Client: What is the target, and where does the binder sit?

Consultant: It is a bacterial protein containing a cold-shock domain. The binder, a nanobody, covers a face of aromatic-rich strands and the neighbouring loops and helix. All structures and binding changes here are computational predictions, not observations.

Client: Here is the target: MAEERILGVVKWFDNSKGFGFIQRPGEDDVFVHYRAIRGDGYRTLKDGQTVDFQIIEGPKGFSAEDVGVIDAPIAPPQLMEANYPN

The starting nanobody, numbered sequentially along its chain: QVQLQESGGGLVQAGGSLRLSCKASGIIYGLDILTWYRQAPGKERELVALIYKDWFTFTVDSVKGRFTISRDNVQNTVYLEMNNLKPEDTAVYYCNAFSERNREDYWGQGTQVTVSS

In silico complex, binder last:
Amino acid sequence: MAEERILGVVKWFDNSKGFGFIQRPGEDDVFVHYRAIRGDGYRTLKDGQTVDFQIIEGPKGFSAEDVGVIDAPIAPPQLMEANYPN
Amino acid sequence: QVQLQESGGGLVQAGGSLRLSCKASGIIYGLDILTWYRQAPGKERELVALIYKDWFTFTVDSVKGRFTISRDNVQNTVYLEMNNLKPEDTAVYYCNAFSERNREDYWGQGTQVTVSS
């Protein structure tokens, strides 16, 4: 039974509070608490990171579980301006 | 402007129970994240429990099974039910409300909890 992973982008995450929100295209935001972030040590997210996670639907909203950062570097879409000074 | 007022603290023997209340007043719309923190003398303020939109709750491992957070939207009050209290729970307990819309914190003044052995 493979569990489906949902993709989203960190809307914001406040390191001092230990929570934030993940946004999904055309969907409600998903609450994320630091304890849901996968990892053995430093559990934090940065605004704009792409993540995958399992979603839990509650009566009034959504929360994330088993959140992992997708570590693919995404360059800005500036390739149409092929002007790269040294 | 949001104002938070904690109550229900006091002196209790180990093994006892207390219920803390945090009443919110003022402009309270959009306060979806309510949190209890505590700070013991000489220690950093630490998270105790959190409630998001009246359904998602979180408590730290040190109080799991002993403390329960809940919310009453009619009274605009968040509660911390503390059972089986231990001397290490002695601290000033603070209520915090966070507005996602404004990205702003609101803090209460704190209420002292003292657990004697």

The first mutant has Y to S at position 29 and K to R at position 53. How does it fare?

Consultant: Predicted binding is much stronger, and this becomes the baseline. Position 29, in CDR1, makes no steady target contact either way. In CDR2, R53 lies against target K60 as the lysine does, and adds a hydrogen bond to its backbone. That may help, but neither substitution is tested alone.

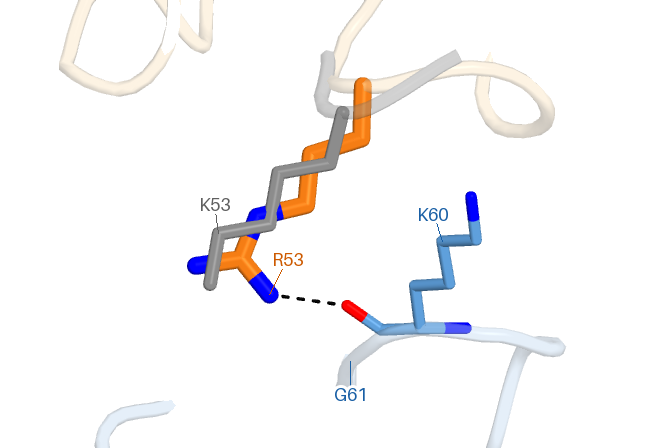
K to R at position 53 beside target K60 and G61, with the old side chain gray, the new one orange and target residues blue. These views use one predicted model apiece and draw its polar contacts as dashes; a bond that most other predictions lack is treated as absent in the text.

Client: What about I to A at position 33 with E to F at position 100?

Consultant: A large predicted loss, with no reliable binding arrangement. In the baseline, CDR1's I33 rests on target F19, F21 and F31, while CDR3's E100 touches F21 near the like-charged D29. Alanine would cover less of those rings, though either substitution could be responsible.

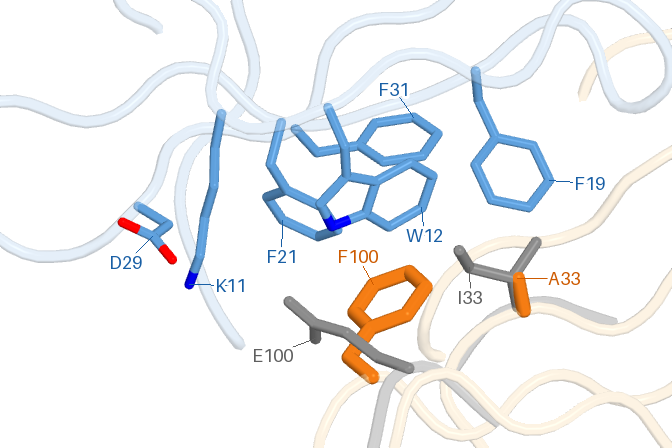
I to A at position 33 and E to F at position 100, with target W12, F19, F21, D29 and F31.

Client: And T to S at position 57?

Consultant: It is predicted to bind far worse. This CDR2 threonine only grazes target R35, and serine makes no steady contact, which hardly explains so much. Its neighbours F56 and F58 lose target H33 and Y34 respectively, so threonine's branched side chain may help position them.

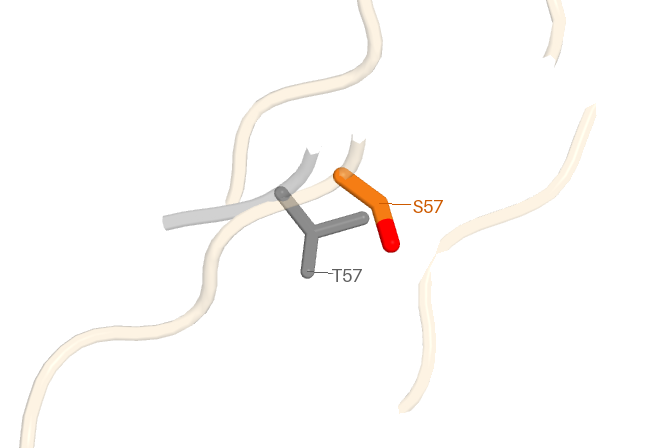
T to S at position 57, with no target residue close enough to draw.

Client: D to R at position 54?

Consultant: The modelled interface deteriorates sharply. CDR2's D54 forms a salt bridge with target K60, whereas arginine finds no lasting partner. Replacing an attractive charge with a repulsive one is the likely cause.

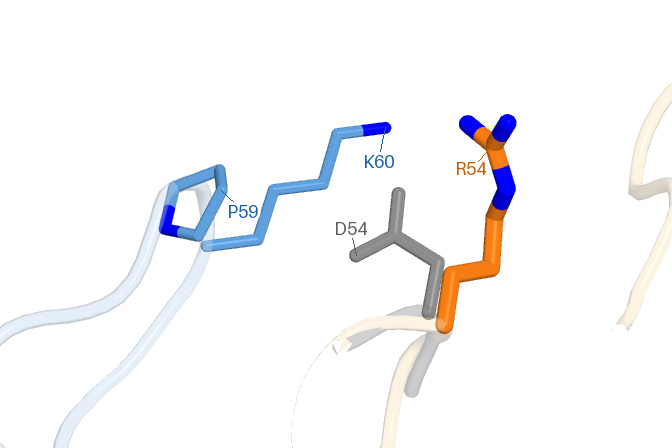
D to R at position 54, near target P59 and K60.

Client: How about T to G at position 57 with F to Y at position 98?

Consultant: Predicted binding is much weaker, and the model cannot place the binder confidently. CDR3's F98 normally nestles against target W12, K17 and F19. Tyrosine adds a polar hydroxyl there, while glycine loosens the CDR2 backbone; their effects cannot be separated.

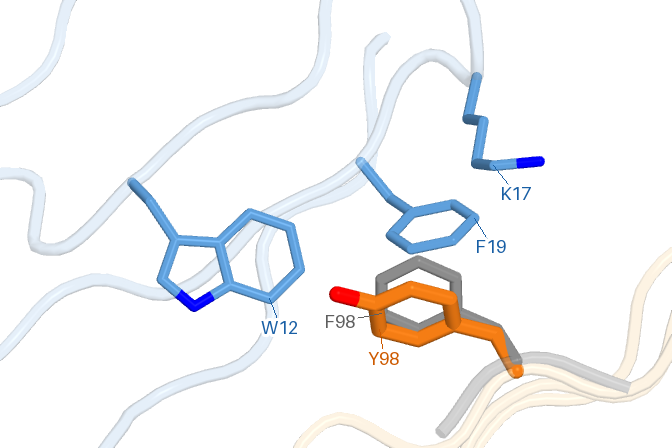
F to Y at position 98 with target W12, K17 and F19, the mutant laid onto the baseline's pose.

Client: F to W at position 98 with D to E at position 105?

Consultant: The pair is predicted to impair binding severely, leaving no dependable pose. Tryptophan enlarges the ring beside target W12 and F19, and glutamate lengthens the CDR3 acid that pairs with target K17. Either might disturb the fit.

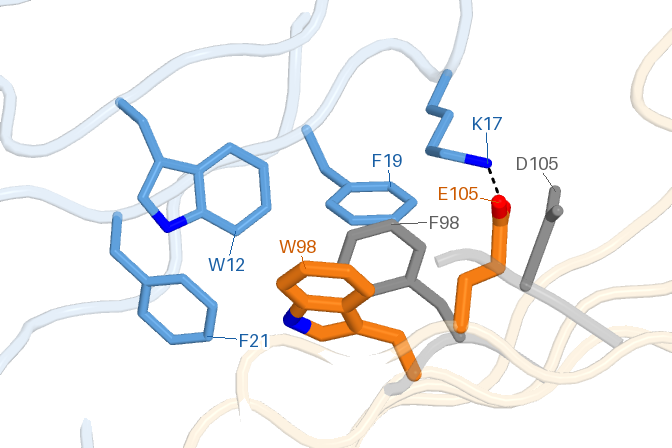
F to W at position 98 and D to E at position 105, with target W12, K17, F19 and F21.

Client: What does W to R at position 55 do?

Consultant: It brings a large predicted loss. CDR2's W55 spreads over target G58, P59, G61, F62 and S63. Arginine instead forms a salt bridge with target D28, and the binder shifts, pulling its I33 and Y52 off target F31. The charge pair apparently cannot replace a broad ring lying along that loop.

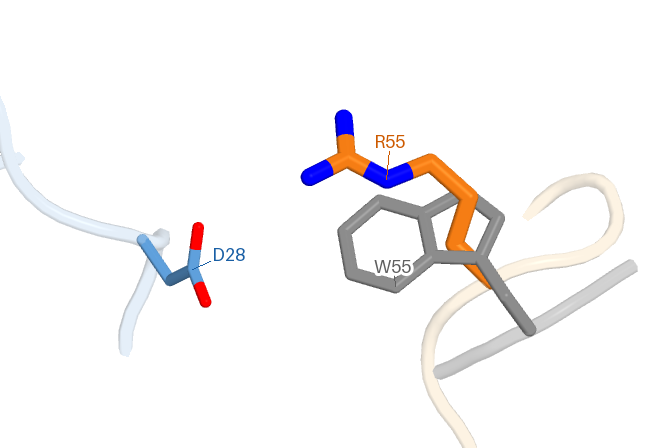
W to R at position 55 with target D28, the old binder laid onto the new pose.

Client: F to W at position 98 with R to Q at position 103?

Consultant: This mutant is predicted to bind far worse, with no trustworthy placement. CDR3's R103 and F98 both lean on target W12 in the baseline. Glutamine is shorter and uncharged, but this pairing cannot show whether that matters.

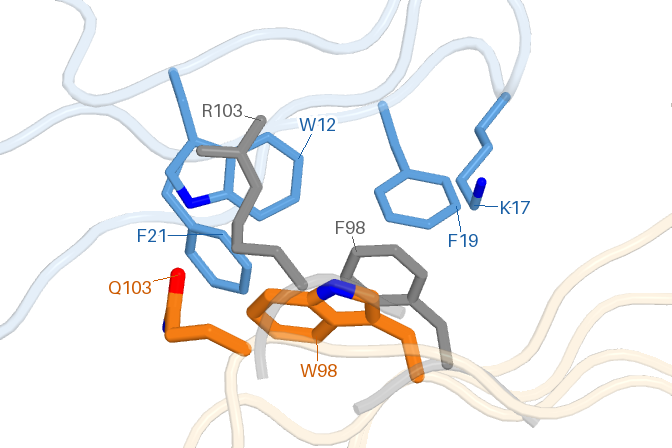
F to W at position 98 and R to Q at position 103, with target W12, K17, F19 and F21.

Client: L to I at position 50 with W to Y at position 55?

Consultant: The modelled interface deteriorates greatly. At CDR2 position 50, isoleucine keeps target F19 but trades H33 for F31. Y55 merely brushes target D29, K60 and G61, and the binder shifts. Losing tryptophan's broad surface could explain this, though isoleucine may contribute.

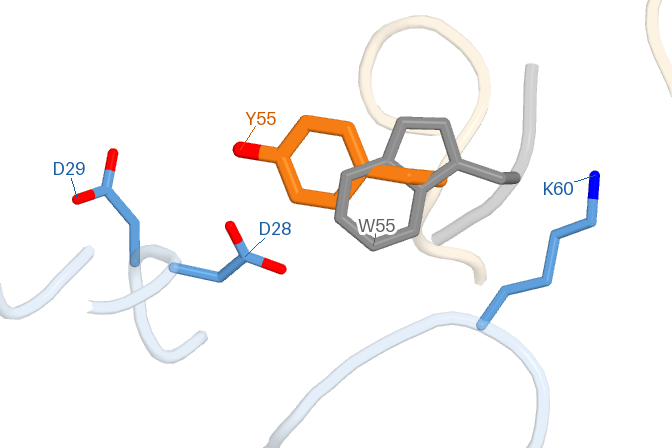
W to Y at position 55 with target D28, D29 and K60, the old binder laid onto the new pose.

Client: And F to W at position 98 alone?

Consultant: A large predicted loss, with no convincing pose. This substitution is therefore enough to do damage without its earlier partners. The space among target W12, K17 and F19 seems to suit phenylalanine's smaller ring.

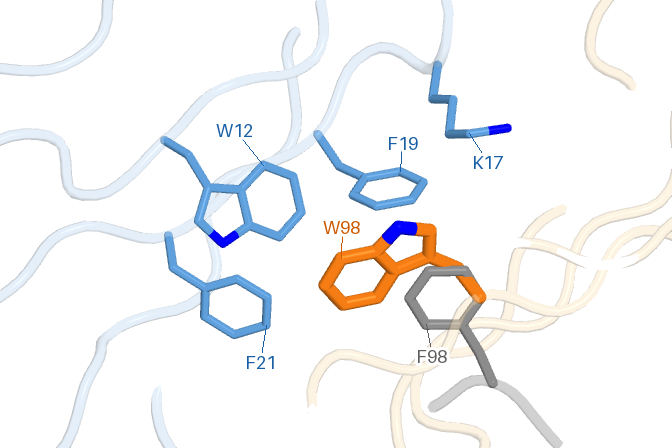
F to W at position 98, among target W12, K17, F19 and F21.

Client: F to W at position 58?

Consultant: Predicted binding is weaker. Both rings at this CDR2 position meet target H33, Y34 and R35, so the extra bulk gains no new partner. Binder L50 also loses target H33, perhaps through a small displacement.

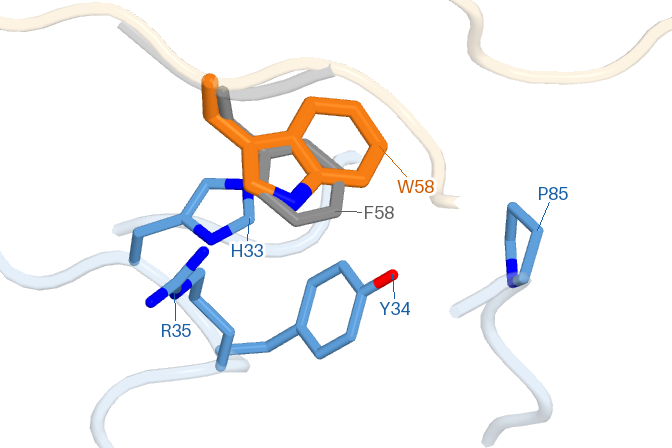
F to W at position 58, beside target H33, Y34, R35 and P85.

Client: Y to W at position 52?

Consultant: This is predicted to improve binding, and it joins the baseline. CDR2's W52 keeps tyrosine's contacts with target F21 and F31 and also reaches G61 and F62. Binder W55 gains a hydrogen bond to target K60's backbone, although it loses S63 and binder I33 loses F21. The larger ring plausibly links the aromatic face to the loop.

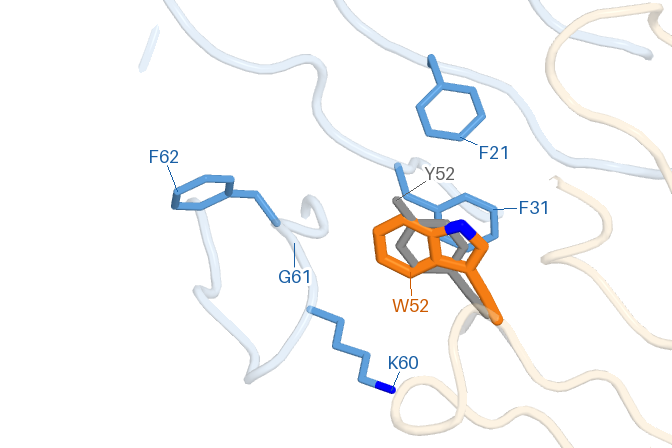
Y to W at position 52, with target F21, F31, K60, G61 and F62.

Client: L to F at position 50?

Consultant: It is predicted to bind much worse than the new baseline. Leucine touches target F19, whereas phenylalanine meets F31 and H33. Framework L47 loses target Y34 and P85, and binder W55 loses its hydrogen bond, suggesting that the rigid ring unsettles the wider fit.

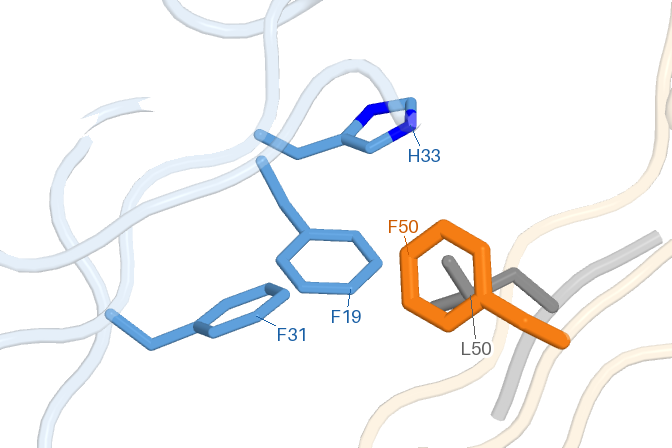
L to F at position 50, with target F19, F31 and H33.

Client: L to D at position 50 with D to E at position 105?

Consultant: Predicted binding is far weaker. D50 hydrogen-bonds to target H33 but leaves F19, while E105 preserves the salt bridge with target K17. Framework L47 and V60 both lose target P85. A charge beside the aromatic face is the likelier culprit, though it is not isolated.

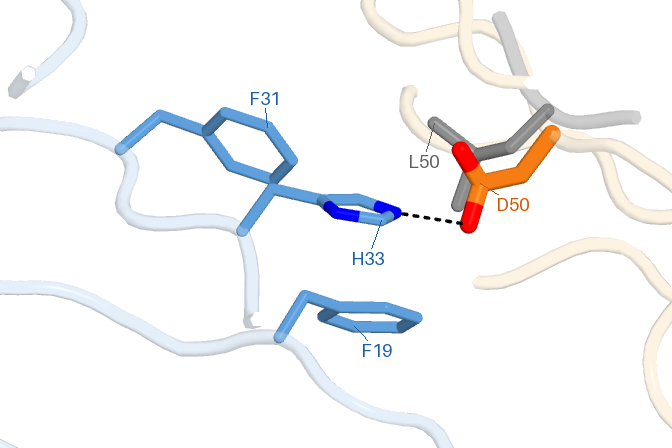
L to D at position 50, with target F19, F31 and H33.

Client: What about F to W at position 98 on this baseline?

Consultant: The modelled interface deteriorates heavily. This time tryptophan retains target W12, K17 and F19, while binder W55 loses its hydrogen bond to K60. Those contacts do not account for so large a drop.

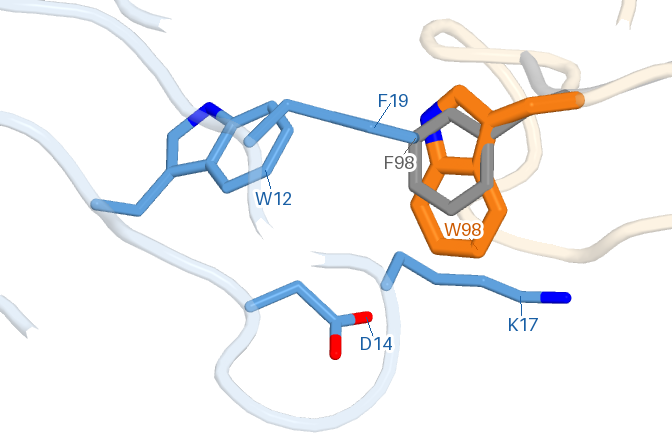
F to W at position 98, with target W12, D14, K17 and F19.

Client: T to W at position 57 with R to L at position 103?

Consultant: Together they give a large predicted loss. W57 makes no steady target contact, and L103 still touches target W12. Binder L47 loses target Y34 and P85, and W55's hydrogen bond disappears. Every replacement of T57 accompanies a loss, but removing arginine's charge could also matter.

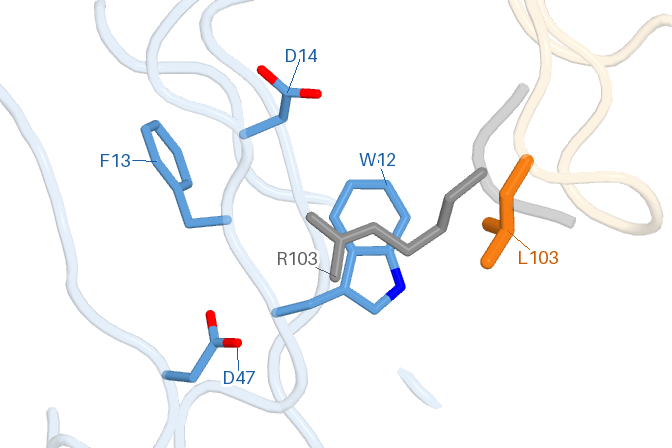
R to L at position 103, near target W12, F13, D14 and D47.

Client: R to K at position 53 with F to L at position 56?

Consultant: These are predicted to impair binding greatly. K53 touches target K60 and hydrogen-bonds to its backbone, so that bond does not require arginine. CDR2's F56 spans target F31, H33, R35 and S63, whereas leucine keeps only F31. That reduced coverage is a plausible cause, although both substitutions could contribute.

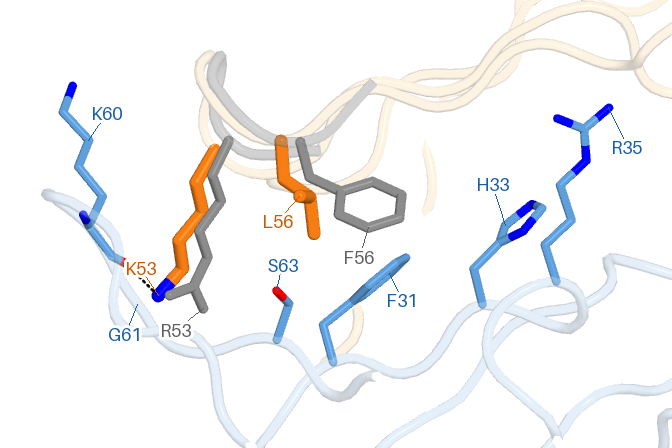
R to K at position 53 and F to L at position 56, with target F31, H33, R35, K60 and S63.

Client: L to W at position 50 with D to E at position 54?

Consultant: Predicted binding is much weaker, and no credible pose emerges. Tryptophan may crowd leucine's place beside target F19, while the longer glutamate may misalign the salt bridge with target K60.

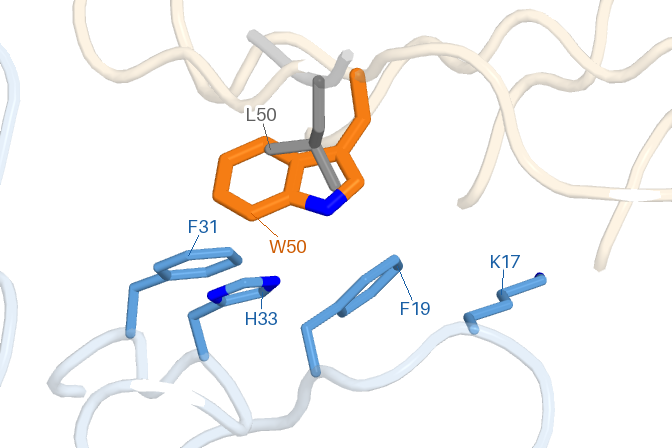
L to W at position 50, with target K17, F19, F31 and H33.

Client: N to W at position 96 with E to M at position 100?

Consultant: The mutant is predicted to bind far worse, and its placement is uncertain. CDR3's N96 only skims target K17, and E100 rests on target F21. The added bulk or the lost charge might be responsible; the contacts cannot say.

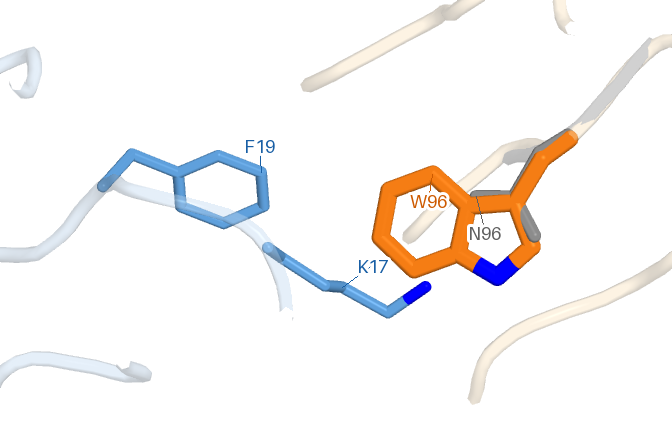
N to W at position 96 with target K17 and F19, the mutant laid onto the baseline's pose.

Client: Which design comes out best overall?

Consultant: The one carrying Y to S at position 29, Y to W at position 52 and K to R at position 53. Its modelled interface is confident, and predicted binding is much stronger than at the start.

Its sequence: QVQLQESGGGLVQAGGSLRLSCKASGIISGLDILTWYRQAPGKERELVALIWRDWFTFTVDSVKGRFTISRDNVQNTVYLEMNNLKPEDTAVYYCNAFSERNREDYWGQGTQVTVSS

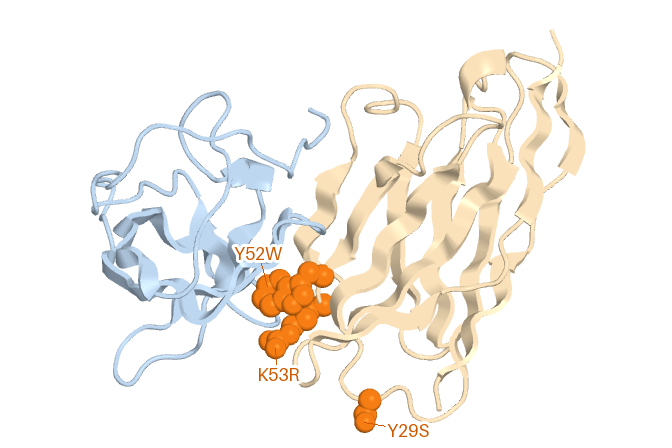
The whole final complex, with the target pale blue, the binder pale orange and side chains that differ from the start as orange spheres.

Client: What does this target want from a binder?

Consultant: The predictions favor closely fitted hydrophobic cover for its exposed rings. Binder I33 and L50 cover target F19, and W52 links target F21 and F31 to the loop where W55 lies. Phenylalanine suits binder positions 56 and 58, around target H33 and R35, and position 98, beside W12. Acids at 54 and 105 pair with target K60 and K17. Threonine is favored at 57 despite little direct contact.

They argue against a positive charge at 54, replacing W55, and larger rings at 50, 58 or 98. Extra bulk brings a predicted gain only at 52, where it reaches new target surface, and possibly at 53.